# Mutational analysis of a nanobody against a Leuconostoc MerR-family regulator

The target is a MerR-family transcriptional regulator from Leuconostoc.

Target sequence: MQNYSISELARIFKITKYTIRHYVDEGLLSPEKNSVSGYYTFSETDLYRLYQILTFRKIGYAVKDIKKLFEQDNFTDVFRVAEAKVQDQINSLLATKRTIHTIIQSQENTKFDKIAFAERDDRFFNKCQTICWQRNS

Starting nanobody, numbered sequentially along the chain: QVQLVESGGGLVRTGGSLRLSCAASGSLSGFGLTKWYRQAPGLQREWIATITNYGTVLYASSVEGRFTGSRENEETVYLYLNNLEPEDTAVYYCEVLVLAAARSYWGQGTQVTVSS

Backbone model:
Amino acid sequence: MQNYSISELARIFKITKYTIRHYVDEGLLSPEKNSVSGYYTFSETDLYRLYQILTFRKIGYAVKDIKKLFEQDNFTDVFRVAEAKVQDQINSLLATKRTIHTIIQSQENTKFDKIAFAERDDRFFNKCQTICWQRNS
Amino acid sequence: QVQLVESGGGLVRTGGSLRLSCAASGSLSGFGLTKWYRQAPGLQREWIATITNYGTVLYASSVEGRFTGSRENEETVYLYLNNLEPEDTAVYYCEVLVLAAARSYWGQGTQVTVSS
């Protein structure tokens, strides 16, 4: 199994070394410390664990809550709850997208009505010396 | 099941170039890493590059500056081998780590032979 430096993990996951060190300090990661260099060495197991930590962080779990999750014996229920939370976030974003769409449509309709009103008034009154025509009747 | 296929190996003269590919035949889910290794006869397998889902590449010092990794898409990764030397002769393997599953998959290898 390949070992990783903290710099390599930071590049792999696009996070700071400070973030990784914080997880070590909080006990979420337990890398080996090289007795010669004093630097941490992370295993592939640490790589998989870090991915789990980042997944929970991305959906809004606090570090202290992640620690509690890792202490539980039944991870299946933990991930089922996490999936439900993600589904709620998806539904909220879809609602936001619908709101934005409504705002766009409202602005386009207002602009269209203004243009149609101006063109109708200009055409209708300027050209209507002999024929009068009304679209709204 | 995921299957990985390396390709692009062959015979090339010193100073030449090759493009290796690692392609998944099957569904990969979640964040993964593609790692390249090589193994010359009678030697231990040597890690040479890691390519992330984001396209970030880590290189072993032995190949940095000569080899370039890139991700084509979620299923395919390339490794460009430039300025090849006889010491680069080996079977080249890819490994994909599927992080959510805590599992890895290996390809069968592709032979690279660099003649003097």

None of these binders has been made or tested, and all structures and binding effects are computed predictions.

## Trial 1: L33W and Y54D

The predicted effect of L33W in CDR1 and Y54D in CDR2 is reduced target engagement relative to the starting design. L33 packs against target I12 and L47, whereas tryptophan also reaches Y4 and F13. D54 replaces packing on target K14 with a salt bridge, and binder T50 gains a hydrogen bond to target Q2. However, binder F31 stops packing on target F13 and Y51, possibly displaced by the bulky indole. The starting nanobody remains the working design.

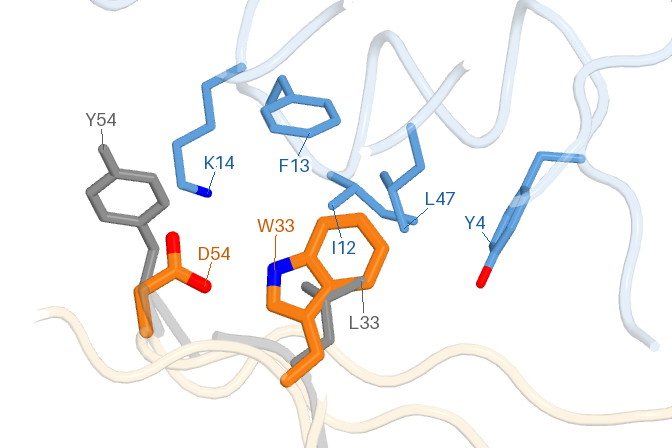
L33W and Y54D near target Y4, I12, F13, K14 and L47, with old side chains gray, new ones orange and target residues blue. These views use one predicted model apiece and draw its polar contacts as dashes; only those that persist from model to model count as bonds in the text.

## Trial 2: L99K

For L99K in CDR3, the computed verdict is much worse binding. The leucine sits among target F13, L47, Y48 and Y51, and with lysine no reliable pose emerges. Burying a charge in this hydrophobic patch is probably too costly.

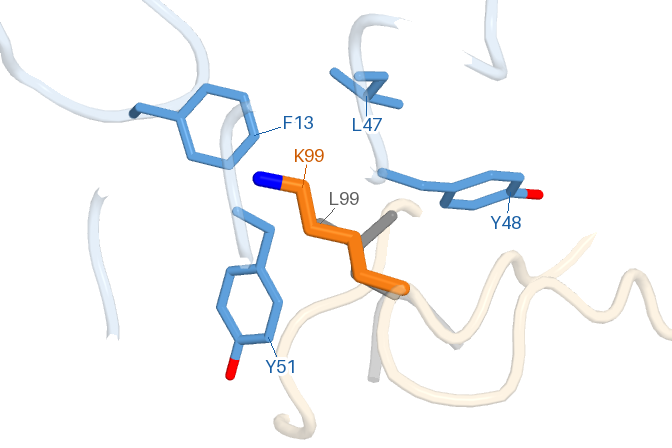
L99K laid onto the earlier pose, with target F13, L47, Y48 and Y51.

## Trial 3: T50L and L58G

The CDR2 variant carrying T50L and L58G shows a loss in predicted binding. The pose changes, and position 50 goes from grazing target Q2 to packing on I12, F13 and L47. G58 only brushes target I12, where leucine covered E8, R11 and I12. Losing that side chain may outweigh the new packing, although the two effects cannot be separated.

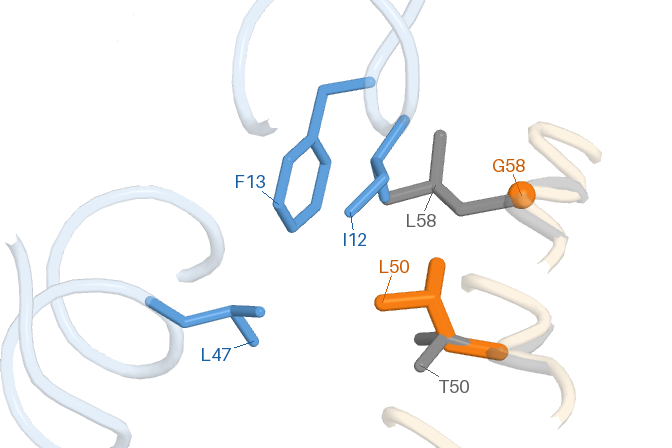
T50L and L58G near target I12, F13 and L47, with the old binder laid onto the new pose.

## Trial 4: G30I

With G30I in CDR1, modelled engagement is comparable to that of the working design. Glycine lies just within reach of target Y51, and isoleucine makes no consistent contact. The added hydrophobic surface seems to find no partner and is not retained.

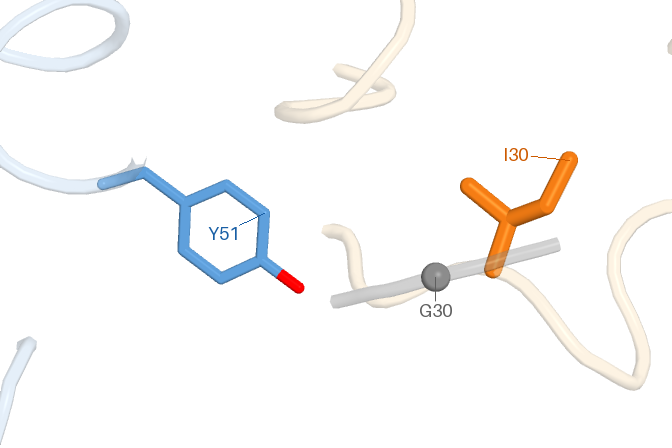
G30I beside target Y51.

## Trial 5: L33W and A102V

Pairing L33W with A102V in CDR3 greatly worsens predicted binding. Binder L33 had packed on target I12 and L47, and binder A102 on target Y48, but the variant has no dependable pose. Since W33 still allowed docking in trial 1, the branched valine may add to the problem, alone or in combination.

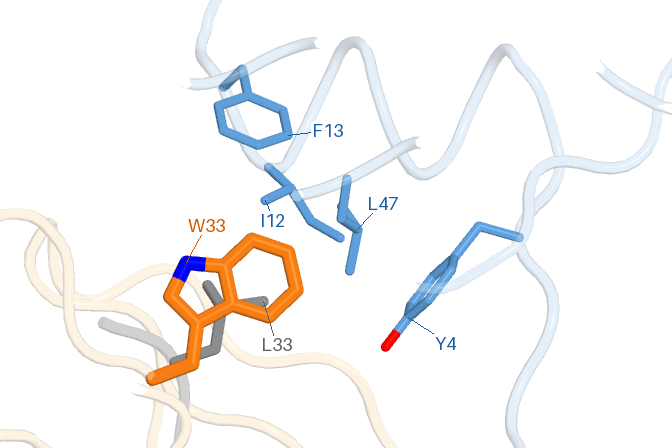
L33W with target Y4, I12, F13 and L47.

## Trial 6: L97P

L97P in CDR3 gives a large loss in computed binding. Leucine rests against target E44, while the proline variant cannot be placed with confidence. Proline removes both the leucine's reach and a backbone NH, and may distort the loop that presents binder L99.

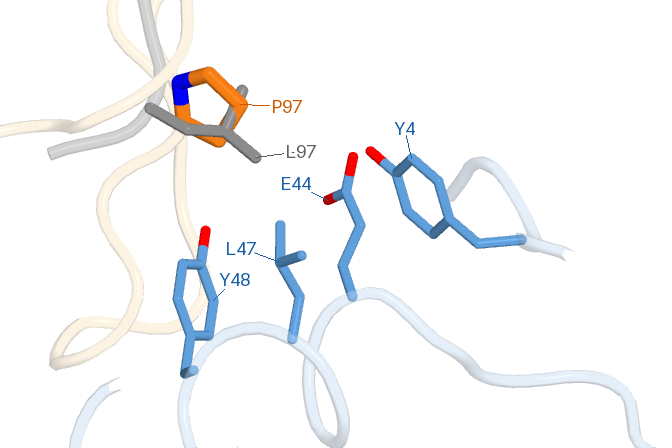
L97P laid onto the earlier pose, with target Y4, E44, L47 and Y48.

## Trial 7: L58F

L58F in CDR2 is predicted to improve engagement. Phenylalanine preserves the packing on target E8, R11 and I12 and extends it to M1. Binder W47, in the framework, also meets target M1, while binder K35 trades its hydrogen bond to target Y4 for one to the M1 backbone. The broad ring plausibly covers this surface more fully than leucine. L58F enters the working design.

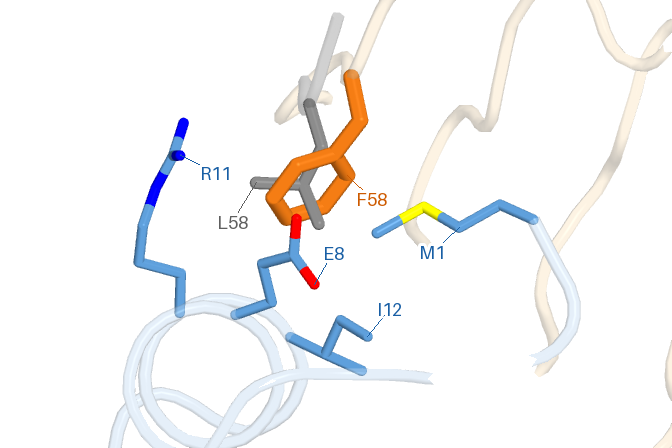
L58F with target M1, E8, R11 and I12.

## Trial 8: Y54D

For Y54D alone, the modelled binding holds steady. Tyrosine here packs on target F13 and K14. Aspartate gives up F13 but keeps K14 and forms a salt bridge with it, and binder K35 regains its bond to target Y4. The ion pair may merely offset the lost packing, which points to L33W as the likelier liability in trial 1. Y54 is kept.

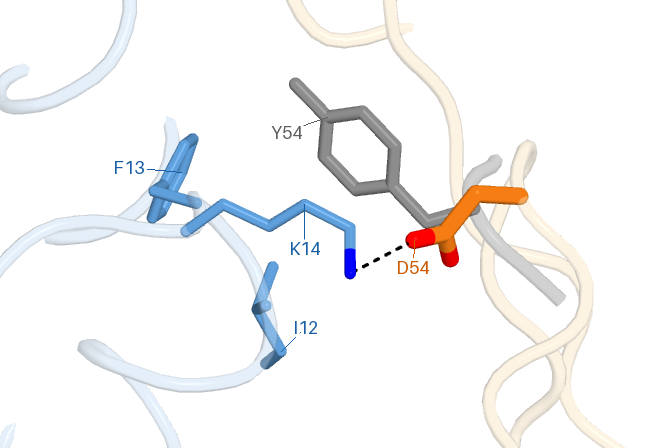
Y54D with target I12, F13 and K14.

## Trial 9: T34N and A102Q

T34N in CDR1 and A102Q in CDR3 together yield a gain in predicted binding. Neither threonine nor asparagine at 34 contacts the target consistently, and Q102 packs on target Y48 as alanine did. Elsewhere, binder L97 now reaches target Y48, and binder K35 hydrogen-bonds to target Y4. The loops may settle more favorably, but neither mutation can be credited individually. Both are carried forward.

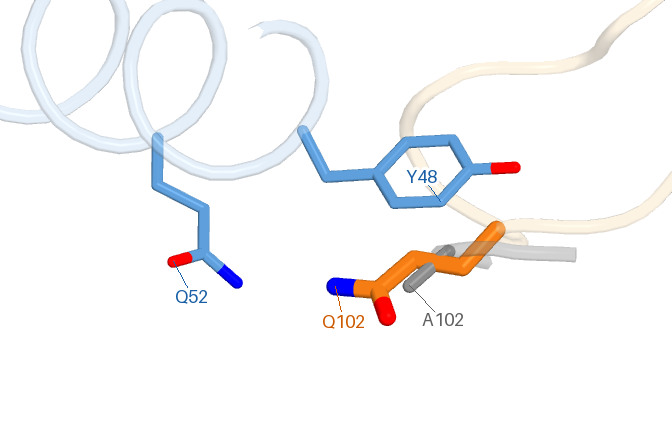
A102Q with target Y48 and Q52.

## Trial 10: F58I

F58I reduces computed engagement relative to the working design. Of the phenylalanine's partners on the target, E8, R11 and I12, isoleucine retains only R11. Because leucine also reached E8 and I12, shape appears to matter alongside hydrophobicity, with branching near the backbone a poor fit.

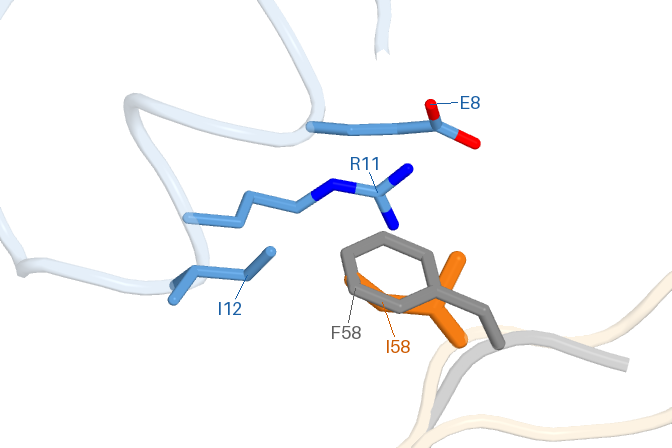
F58I with target E8, R11 and I12.

## Trial 11: L99W

The predicted verdict on L99W is weaker binding. Tryptophan keeps the leucine's contacts with target F13, L47, Y48 and Y51 and adds I12, while binder R103 gains a backbone hydrogen bond to target Y48. Binder F31, however, loses its packing on target I12 and F13 and its backbone hydrogen bond to Y51. As in trial 1, a tryptophan seems to gain contacts at the expense of F31.

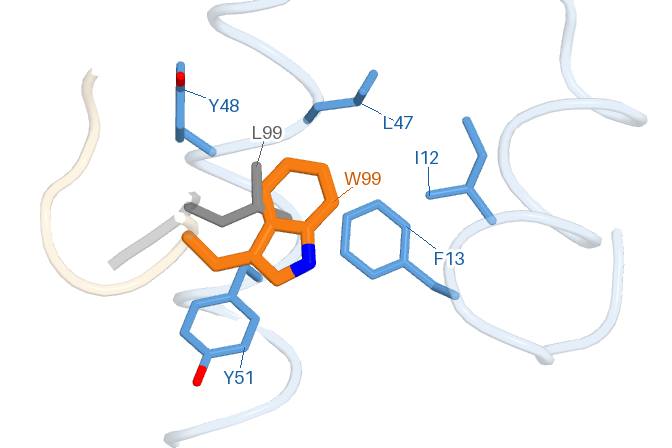
L99W with target I12, F13, L47, Y48 and Y51.

## Trial 12: F31W and L99Q

Combining F31W in CDR1 with L99Q produces a large loss in expected binding. Binder F31 and L99 had jointly covered target I12, F13, L47, Y48 and Y51, and the variant yields no credible pose. A polar residue at 99 could suffice to explain this, given the lysine result, but crowding by W31 may contribute.

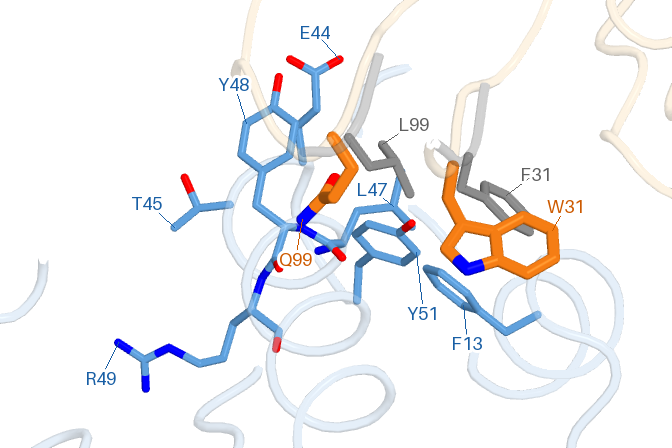
F31W and L99Q laid onto the earlier pose, with target residues including F13, L47, Y48 and Y51.

## Trial 13: K35N and Y54F

K35N in CDR1 with Y54F lowers modelled engagement. N35 keeps the hydrogen bond to target Y4 but cannot form the lysine's salt bridge with E44. F54 retains target K14 and loses F13, and binder L99 loses target L47. New contacts from binder W47 and R103, to target Q2 and Y48 respectively, do not compensate. Since position 54 tolerated aspartate, the missing salt bridge is the likelier cause, especially as binder E95 lies near the like-charged target E44.

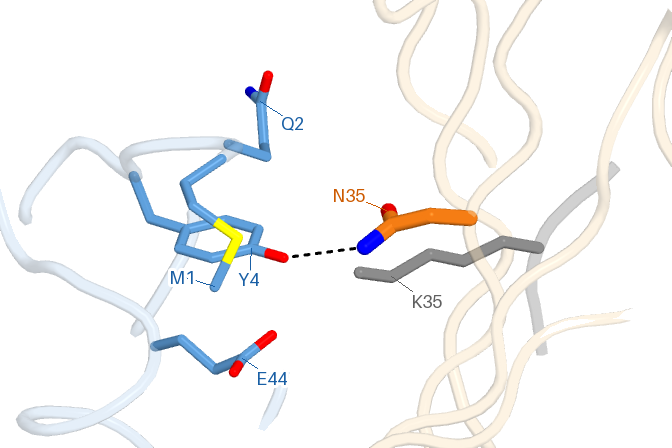
K35N with target M1, Q2, Y4 and E44.

## Trial 14: L97E

Predicted binding is much worse with L97E. Leucine packs on target E44 and Y48, whereas glutamate leaves no trustworthy pose. Another carboxylate beside target E44 is probably repelled, and the failure of proline too suggests that the leucine's packing itself matters.

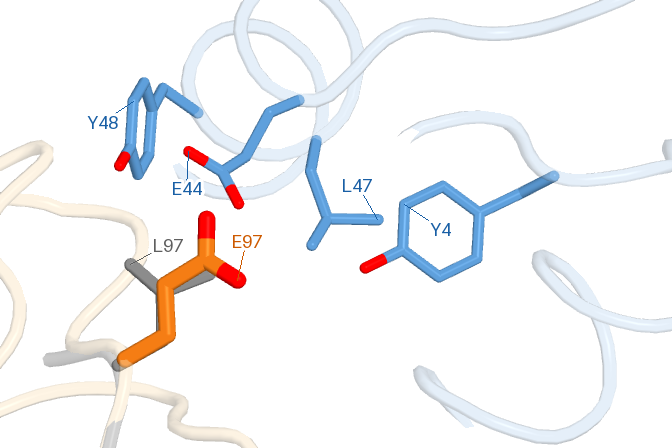
L97E laid onto the earlier pose, with target Y4, E44, L47 and Y48.

## Trial 15: F31Y

F31Y gives a computed gain in binding over the working design. Tyrosine preserves the packing on target I12, F13 and Y51 and the backbone hydrogen bond to Y51. It also hydrogen-bonds to the target I12 backbone, presumably through its hydroxyl, adding a polar anchor without sacrificing the ring's fit. The mutation is retained.

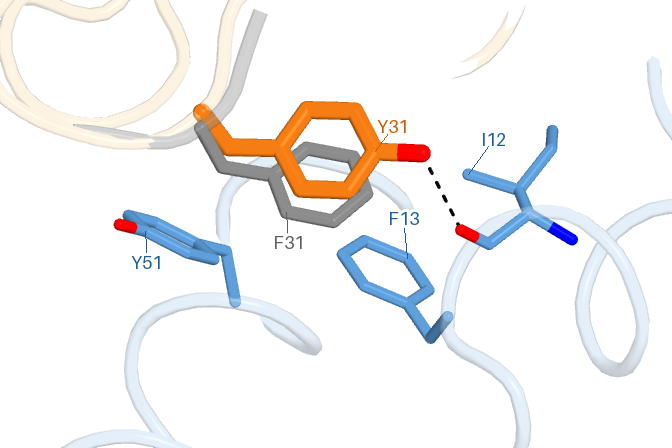
F31Y with target I12, F13 and Y51.

## The final design and the target's preferences

The best design carries F31Y, T34N, L58F and A102Q. It has a confidently modelled interface and is predicted to bind far better than the starting nanobody.

Final sequence: QVQLVESGGGLVRTGGSLRLSCAASGSLSGYGLNKWYRQAPGLQREWIATITNYGTVFYASSVEGRFTGSRENEETVYLYLNNLEPEDTAVYYCEVLVLAAQRSYWGQGTQVTVSS

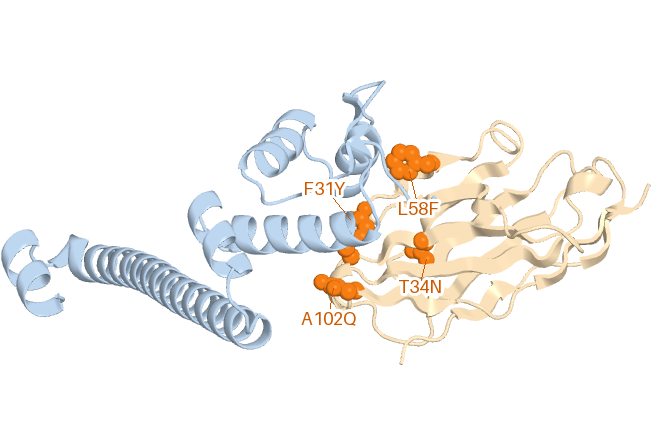
The final complex, with the target pale blue, the binder pale orange and the mutated side chains as orange spheres.

The predictions favor close-fitting coverage of the hydrophobic surface formed by target I12, F13, L47, Y48 and Y51. On the binder, this means tyrosine at 31 and leucine at 33 and 99. Around that core, they favor phenylalanine at 58 against target E8, R11 and I12, and both lysine at 35 and leucine at 97 beside target E44. N34 and Q102 are supported only as a pair, while positions 30 and 54 tolerate some variation.

The models argue against charged or polar residues at binder position 99, proline or glutamate at 97, and small or β-branched residues at 58. They also disfavor tryptophan at 99, and probably at 33, where extra contacts come at the cost of the aromatic ring at 31.